Substitutions in a minibinder against a sigma-70 region 2 protein

The target is an RNA polymerase sigma-70 region 2 domain-containing protein, possibly just one domain of it.

Target sequence: MPDPALTQRFETLWRMESPVLIARLARLLGGDVGRAEELAQDTWLAALERWPEQGIPDNPGAWLMTTARNRAIDVLRQHQRVAQQHAQRWKMTWVTICCG

Starting binder sequence: DLDYDDLYELISKIHDPSSAERFVRKIARLVDSFVRLVSSNPASSSESRESRYDLTTVLAKVVIEDFFGDDSPELAEEIFSRIRSFLRSIANS

Predicted complex (target, then binder):
């Protein structure tokens, strides 16, 4: 059985941290709240992948922001590579989110 | 498979098309993330897979609640139920 306390902590953290994360990401992204919301969701999906095995970090807000920054950087690198090689459109919502 | 066109049509009846599209995209990315996680990570324990099912279901719940607020509680529950049932079928596969 999964740990019900983990599920409750995840929901509580989402409610507490998402507005702060989105606001900080929007500032980083030049005021683009839509892209900030999409990047924040990808960051929560990364938490879904890692936290069950690694545990919730001591400072979840800092972890989320660092992870979001790293994901934003990785998408920009992939966008630059795709632009150089020849754009090949696929069902990649992430590229659309970050590079509009 | 989850019918995203049907979800879009249901939501478009009460929300503008742009908002409906953004919401369906959020759900599609959430579902896709779980499907990939289950398909590509055979080393995960069954406890870890079940924990990820539970967390994904919670994320879907809060995304739906954030989008609908107090509006259309019956539609919000219908959408959540469809998503939860699909995620469960993937978790059991």

All structures and binding changes here are a model's predictions for each mutant, not measurements.

Do S51→M, D54→T and V63→M together weaken or strengthen the binder's grip on the target?

Prediction: They strengthen it. All three lie in the binder's third helix. Where serine only grazes target P52, methionine 51 reaches target L6, F10, P52 and I56. Threonine 54 keeps aspartate's contact with target P2 and adds L6 and F10, while position 63 stays marginal beside target Q41. The binder also repositions, gaining hydrogen bonds to target Q41 and E53. Better coverage of a hydrophobic patch is a plausible cause, though no single substitution can be credited. This mutant becomes the baseline.

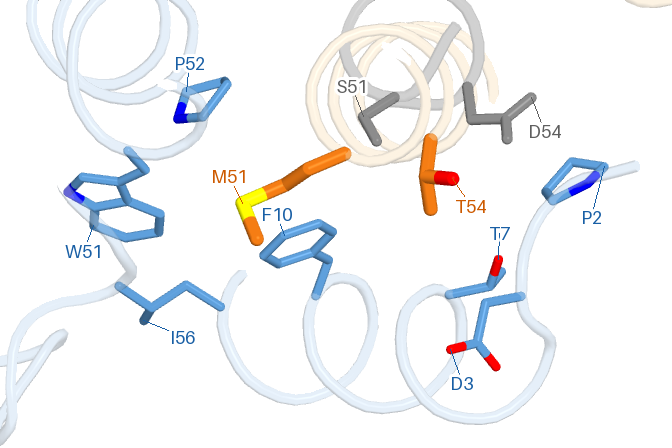
S51→M and D54→T near target P2, F10, P52 and I56, with old side chains gray, new ones orange and target residues blue. Only one of the repeated predictions is pictured each time, with dashes for its possible hydrogen bonds; only those that persist from model to model count as bonds in the text.

Is the L59→G mutant a stronger binder?

Prediction: No, it binds about as well. Leucine 59, in the third helix, rests against target W44, and glycine gives up most of that contact. The contacts do not explain why the loss costs so little. The baseline keeps leucine.

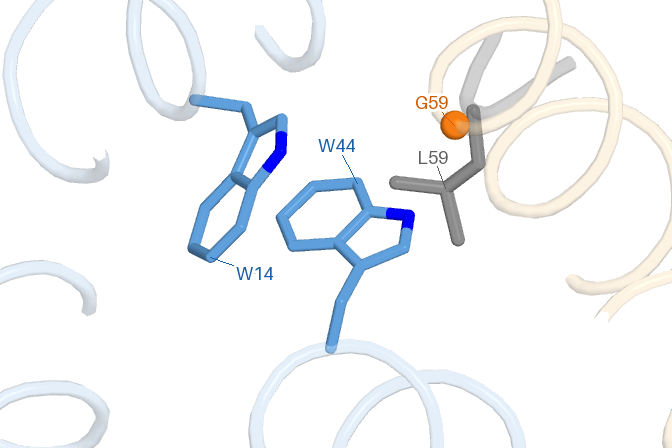
L59→G beside target W14 and W44.

How would V62→G change the interaction with the target?

Prediction: It would strengthen it. Valine 62, near the end of the third helix, lies against target W14, which glycine hardly reaches. Binder D66 also leaves W14, and binder E65 loses both a salt bridge to target R15 and an unfavorable approach to target E11. Relief of crowding or charge repulsion may outweigh the lost contacts, but that is an inference. G62 joins the baseline.

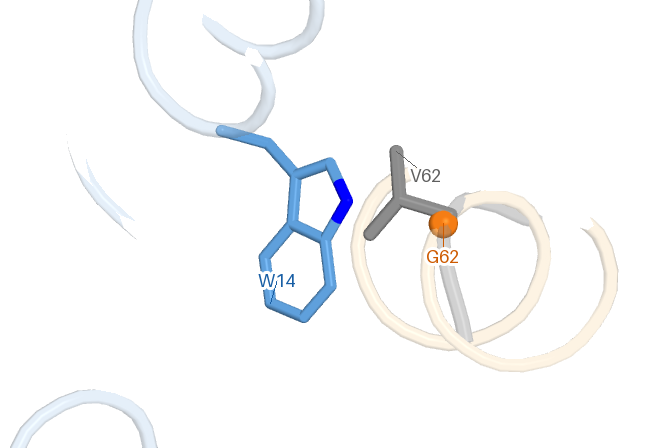
V62→G beside target W14, with the old binder laid onto the new pose.

What is the expected affinity change for the mutant with E21→A, K26→R and V38→S?

Prediction: None to speak of. Binder positions 21 and 38 make no lasting contact with the target. At 26, in the second helix, arginine preserves lysine's salt bridge to target E37 and the backbone hydrogen bond with target Q41, as expected of another long, positive side chain. The baseline stands.

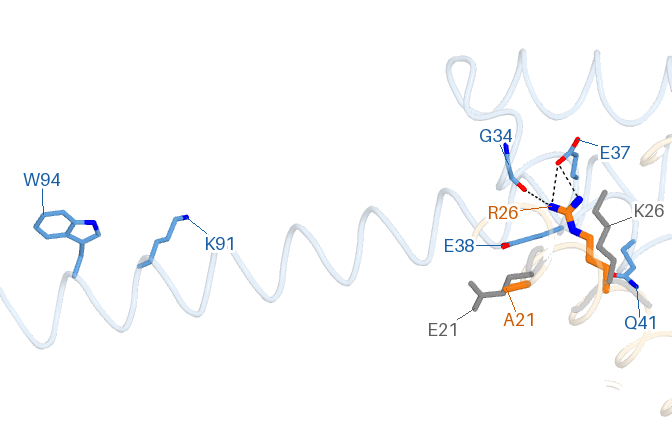
K26→R and E21→A, with target E37, E38, Q41 and W94.

Does Y8→H loosen or tighten the binder's hold?

Prediction: Neither, the hold is essentially unchanged. Position 8 is in the binder's first helix, where neither ring consistently meets the target. Tyrosine stays.

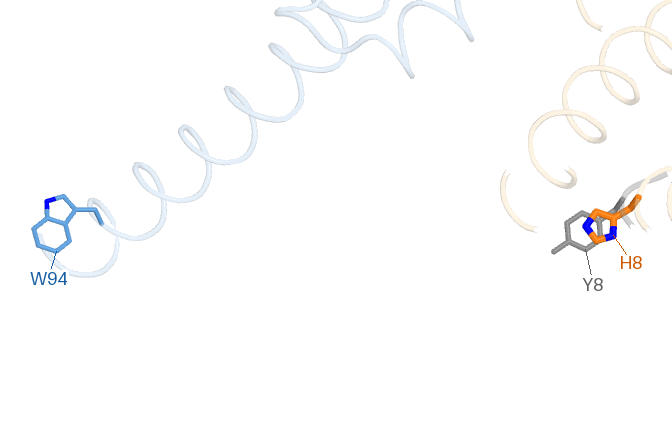
Y8→H, shown with target W94.

Does the K26→L mutant bind more strongly?

Prediction: No, about the same. Leucine cannot form lysine's salt bridge to target E37, but it keeps the packing and backbone hydrogen bond with target Q41. Binder R25 meanwhile pairs with target E38, which may compensate. The baseline retains lysine.

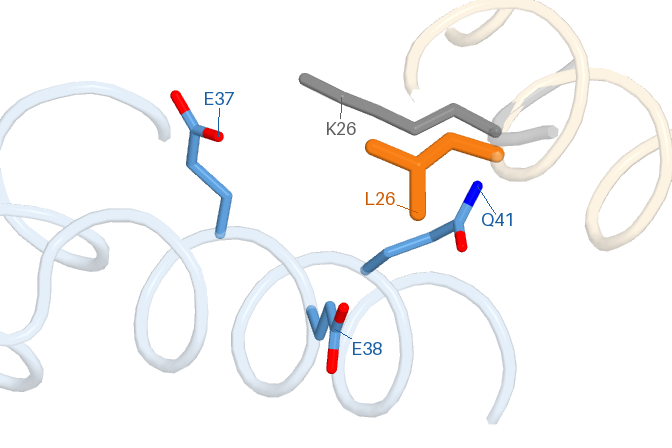
K26→L near target E37, E38 and Q41.

What would E50→S do to the interaction?

Prediction: It likely wouldn't change it. Glutamate 50, early in the third helix, only brushes target P2 and D3, so little is lost when the shorter serine falls out of reach. The substitution is not carried forward.

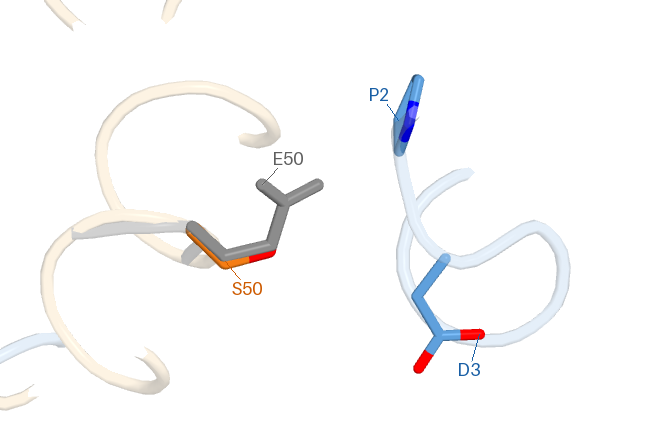
E50→S near target P2 and D3.

What change in affinity is expected from T54→S?

Prediction: A large decrease. Threonine 54 nestles against target L6, T7 and F10, whereas serine, just one methyl group smaller, only skims target P2 and T7. The binder shifts, and its S44 and S48 lose their hydrogen bonds to target E53 and the backbone of P52. The methyl probably fills a small hydrophobic space and helps seat the third helix. The baseline keeps threonine.

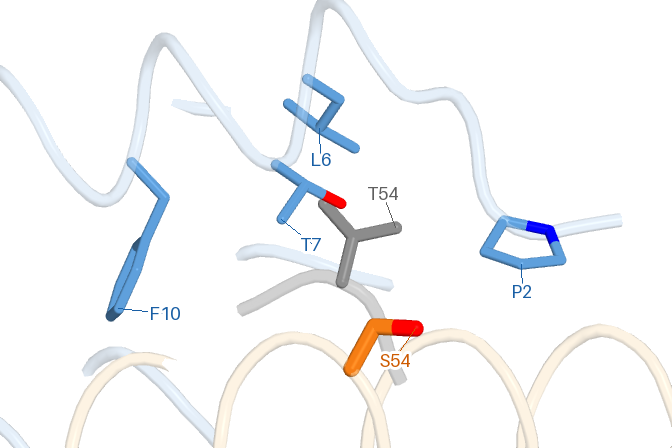
T54→S among target P2, L6, T7 and F10.

Is the grip weakened or strengthened by V35→T, R52→A and T56→A?

Prediction: Neither, it is much the same. Binder position 35 is off the interface. In the third helix, alanine 52 still touches target P52 but gives up arginine's salt bridge to target E53 and its hydrogen bonds to the backbone of target L48 and E49. Alanine 56 settles against target L48, while binder L30 and F34 gain contacts with target L45 and L48, respectively. This extra hydrophobic packing may offset the polar losses. None of the three is kept.

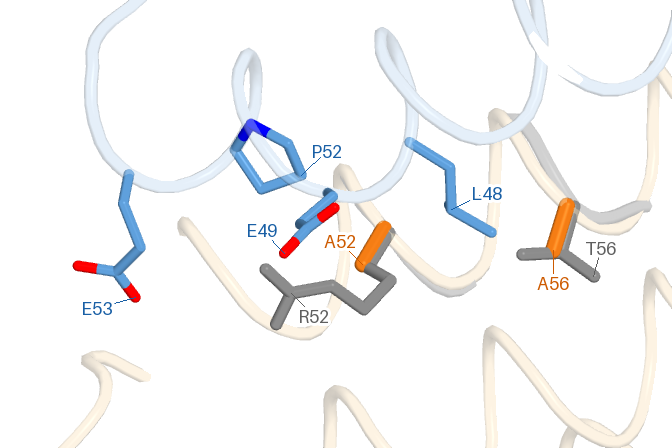
R52→A and T56→A near target L48, E49, P52 and E53.

Is the mutant with K26→R, R29→K and M51→S a stronger binder?

Prediction: No, it is a far weaker one. Arginine 26 retains the contacts it made in the earlier mutant. Lysine 29, in the second helix, keeps the salt bridge to target D42 and touches target L45, but loses arginine's hydrogen bond and packing with target Q41. Serine 51 abandons methionine's contacts with target L6, F10, W51 and I56. The binder moves as well, and its S44 and S48 lose their hydrogen bonds to the target. Losses in both helices may add up, but their shares cannot be separated. The baseline is unchanged.

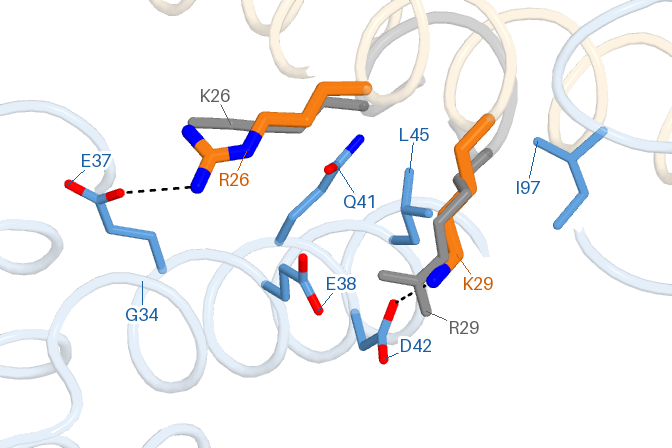
R29→K and K26→R near target E37, Q41, D42 and L45.

How would L37→F, R52→S and L59→M affect the interaction?

Prediction: They would weaken it. Leucine 37, in the second helix, sits against target L48 and E49, while the bulkier phenylalanine lies against target P52 and E53. Serine 52 loses arginine's polar contacts, and methionine 59 meets target W14 and W44 just as leucine does. Binder M51 also slips away from target L6 and W51. Since other mutants tolerate changes at 52 and 59, the phenylalanine is a suspect, though it is not tested alone. All three are left out.

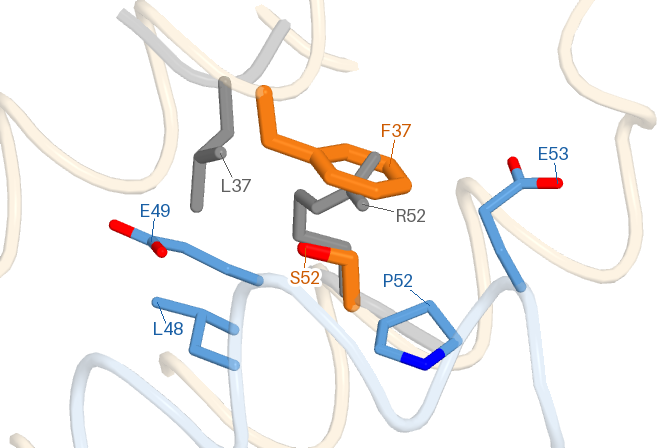
R52→S and L37→F near target L48, E49, P52 and E53.

What is the expected affinity change with R22→E, S33→A and V58→L?

Prediction: A decrease. In the second helix, glutamate 22 brings a negative charge close to target E37, where arginine has no stable partner, and alanine 33 sits more snugly than serine against target L45. In the third helix, leucine 58 touches target T7, F10 and E11 as valine does, but binder T54 loses target T7 and binder L55 loses target A47. Charge repulsion or the larger leucine displacing its neighbors could be responsible. The baseline stays as it is.

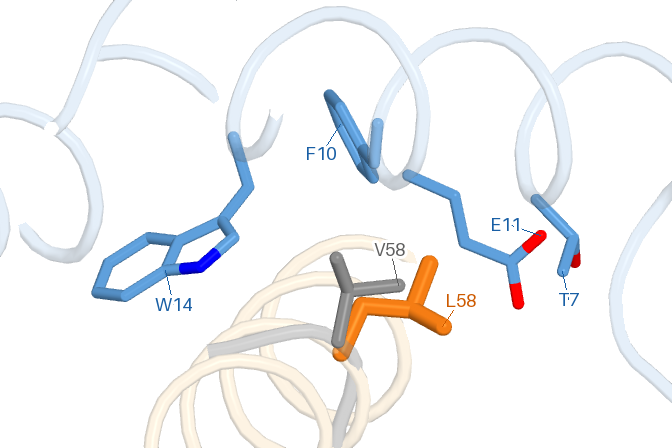
V58→L beside target T7, F10, E11 and W14.

Do K26→Q, T54→Q and V58→Y loosen or tighten the grip?

Prediction: They loosen it greatly. Glutamine 26 drops the salt bridge to target E37, a loss tolerated with leucine. Glutamine 54 leaves target L6 and makes only glancing contact with T7 and F10, while tyrosine 58 keeps target T7 and F10 but loses E11. Given the serine result, losing the compact threonine at 54 is a likely contributor, although the large ring at 58 may also matter. The mutant is set aside.

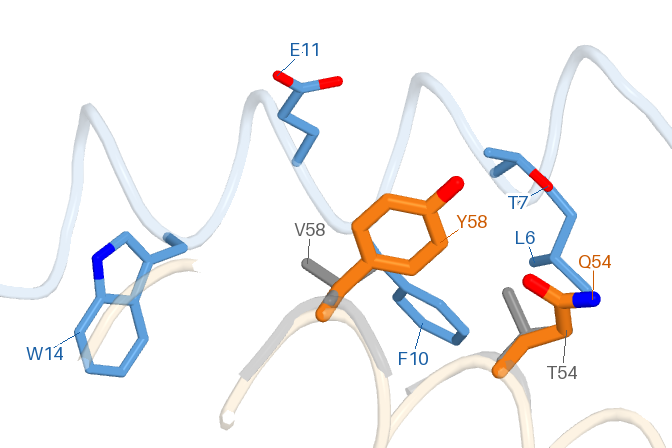
V58→Y and T54→Q near target L6, T7, F10 and E11.

Does E50→Q make a stronger binder?

Prediction: No, it binds about as well. Glutamine trades glutamate's faint contacts with target P2 and D3 for a hydrogen bond to the backbone of target M1. A bond to an exposed, probably mobile chain end may be worth little. Glutamate remains in the baseline.

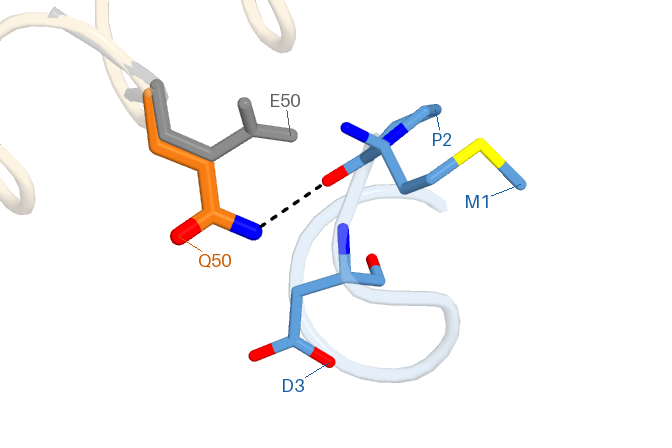
E50→Q near target M1, P2 and D3.

How would the interaction respond to M51→S, R52→A and L59→I?

Prediction: It likely wouldn't change. Serine 51 and alanine 52 keep only their contacts with target P52, and isoleucine 59 preserves leucine's contacts with target W14 and W44. Binder L30 gains target L45, and binder S48 forms a hydrogen bond to target E53 as binder S44 loses one. It is unclear from the contacts how so much loss is absorbed, but M51→S evidently need not be costly, so it cannot simply be blamed for the earlier large drop. The baseline holds.

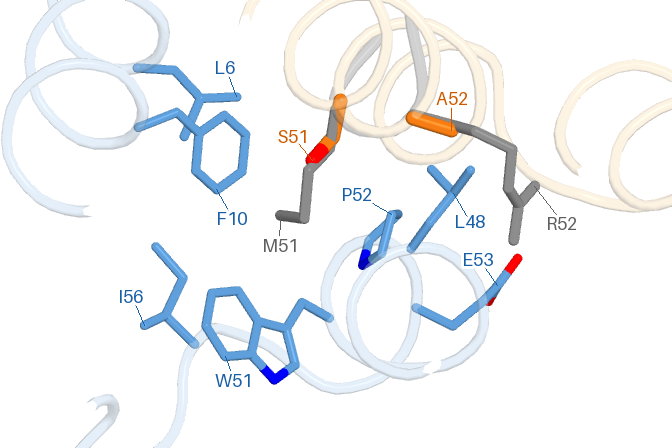
M51→S and R52→A near target L6, F10, W51, P52 and E53.

What affinity change is expected for T56→A alone?

Prediction: None of note. Threonine and alanine both sit at the edge of contact with target L48, so the closer packing seen when T56→A accompanies V35→T and R52→A seems to depend on that setting. Threonine is retained.

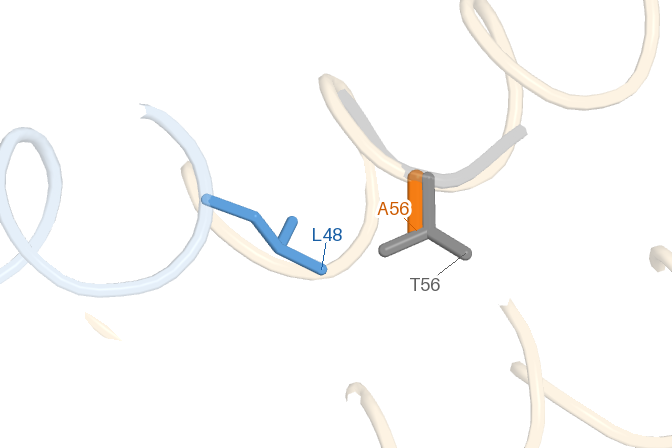
T56→A beside target L48.

Do Y4→V, S44→Q and E50→R weaken or strengthen the binder's hold?

Prediction: Neither, it is essentially unchanged. Binder position 4, in the first helix, stays clear of the target, and arginine 50 only grazes target M1. In the loop before the third helix, glutamine 44 loses serine's hydrogen bond to target E53, while binder R52 packs more closely with that glutamate. The bond therefore appears dispensable. None of these enters the baseline.

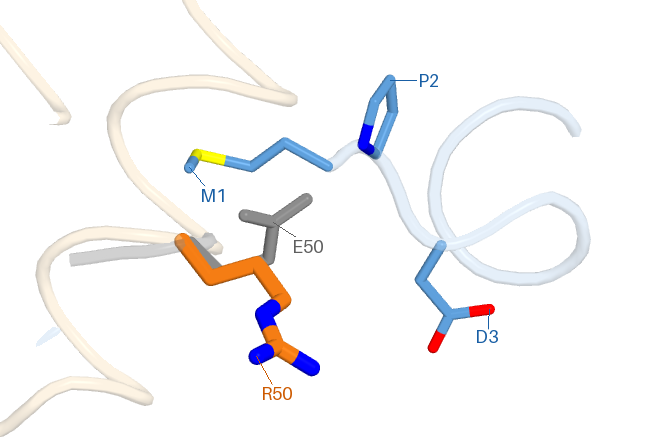
E50→R near target M1, P2 and D3.

Does the mutant with Y8→K, R22→E and M63→L bind more tightly?

Prediction: No, about equally. Binder position 8 remains out of contact. In the baseline, methionine 63 now lies against target W14 and Q41, and leucine reaches both only weakly. Glutamate 22 again approaches target E37, this time with no net penalty, which points toward V58→L or S33→A in the earlier decrease without settling the matter. The baseline carries on unchanged.

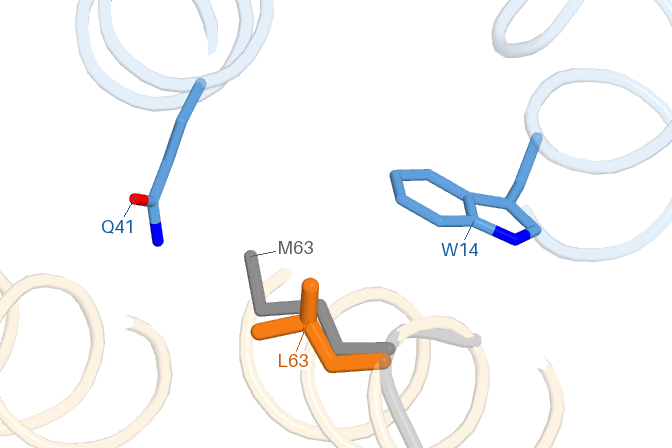
M63→L beside target W14 and Q41.

How would R29→W alter the interaction with the target?

Prediction: It likely wouldn't alter its strength. Arginine's salt bridge to target D42 and hydrogen bond to target Q41 disappear, but the tryptophan ring spreads across target E38, Q41, D42 and L45. Broad packing seems able to stand in for the polar bonds. The baseline keeps arginine.

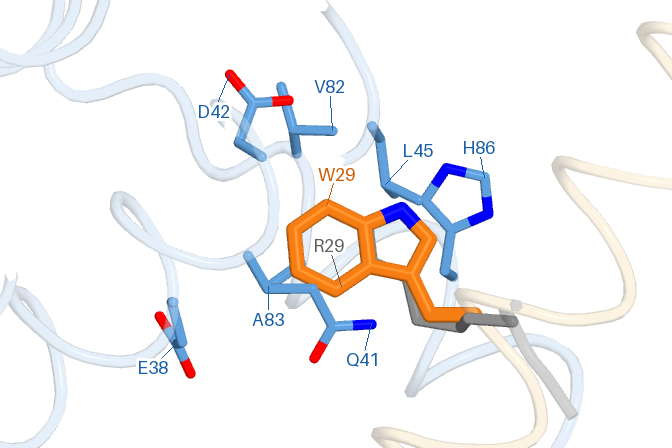
R29→W near target E38, Q41, D42 and L45.

The best design overall carries S51→M, D54→T, V62→G and V63→M. It is predicted to bind far better than the starting binder, and its interface is modelled with confidence.

Final binder sequence: DLDYDDLYELISKIHDPSSAERFVRKIARLVDSFVRLVSSNPASSSESREMRYTLTTVLAKGMIEDFFGDDSPELAEEIFSRIRSFLRSIANS

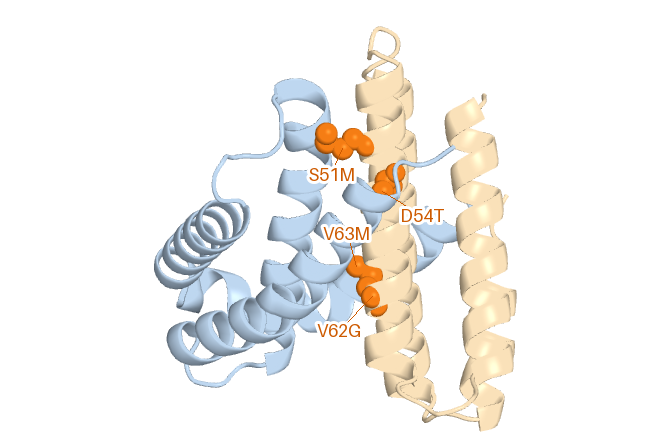
The final complex, with the target pale blue, the binder pale orange and side chains that differ from the start as orange spheres.

The predictions favor a binder whose third helix fits closely over the target's hydrophobic surface around L6, F10, L48 and P52. The clearest preference is for the small, branched threonine at binder position 54, against target L6, T7 and F10. Binder M51, L55 and V58 extend that packing, although methionine 51 is dispensable in one combination. Near target W14, glycine is favored over valine at binder position 62, while binder L59 and M63 make contacts that tolerate change.

Around this core, binder L37 meets target L48 and E49, and binder K26, R29, R52 and K61 pair with target E37, D42, E53 and E11, respectively. Positive side chains suit this acidic rim, but the salt bridges from 26, 29 and 52 can each be lost without a predicted penalty when other contacts form. Changes at binder position 50 and in the first helix offer no predicted gain. The predictions argue most firmly against serine at binder position 54 and, more tentatively because they appear only in combinations, against glutamine there and bulkier side chains at 37 and 58.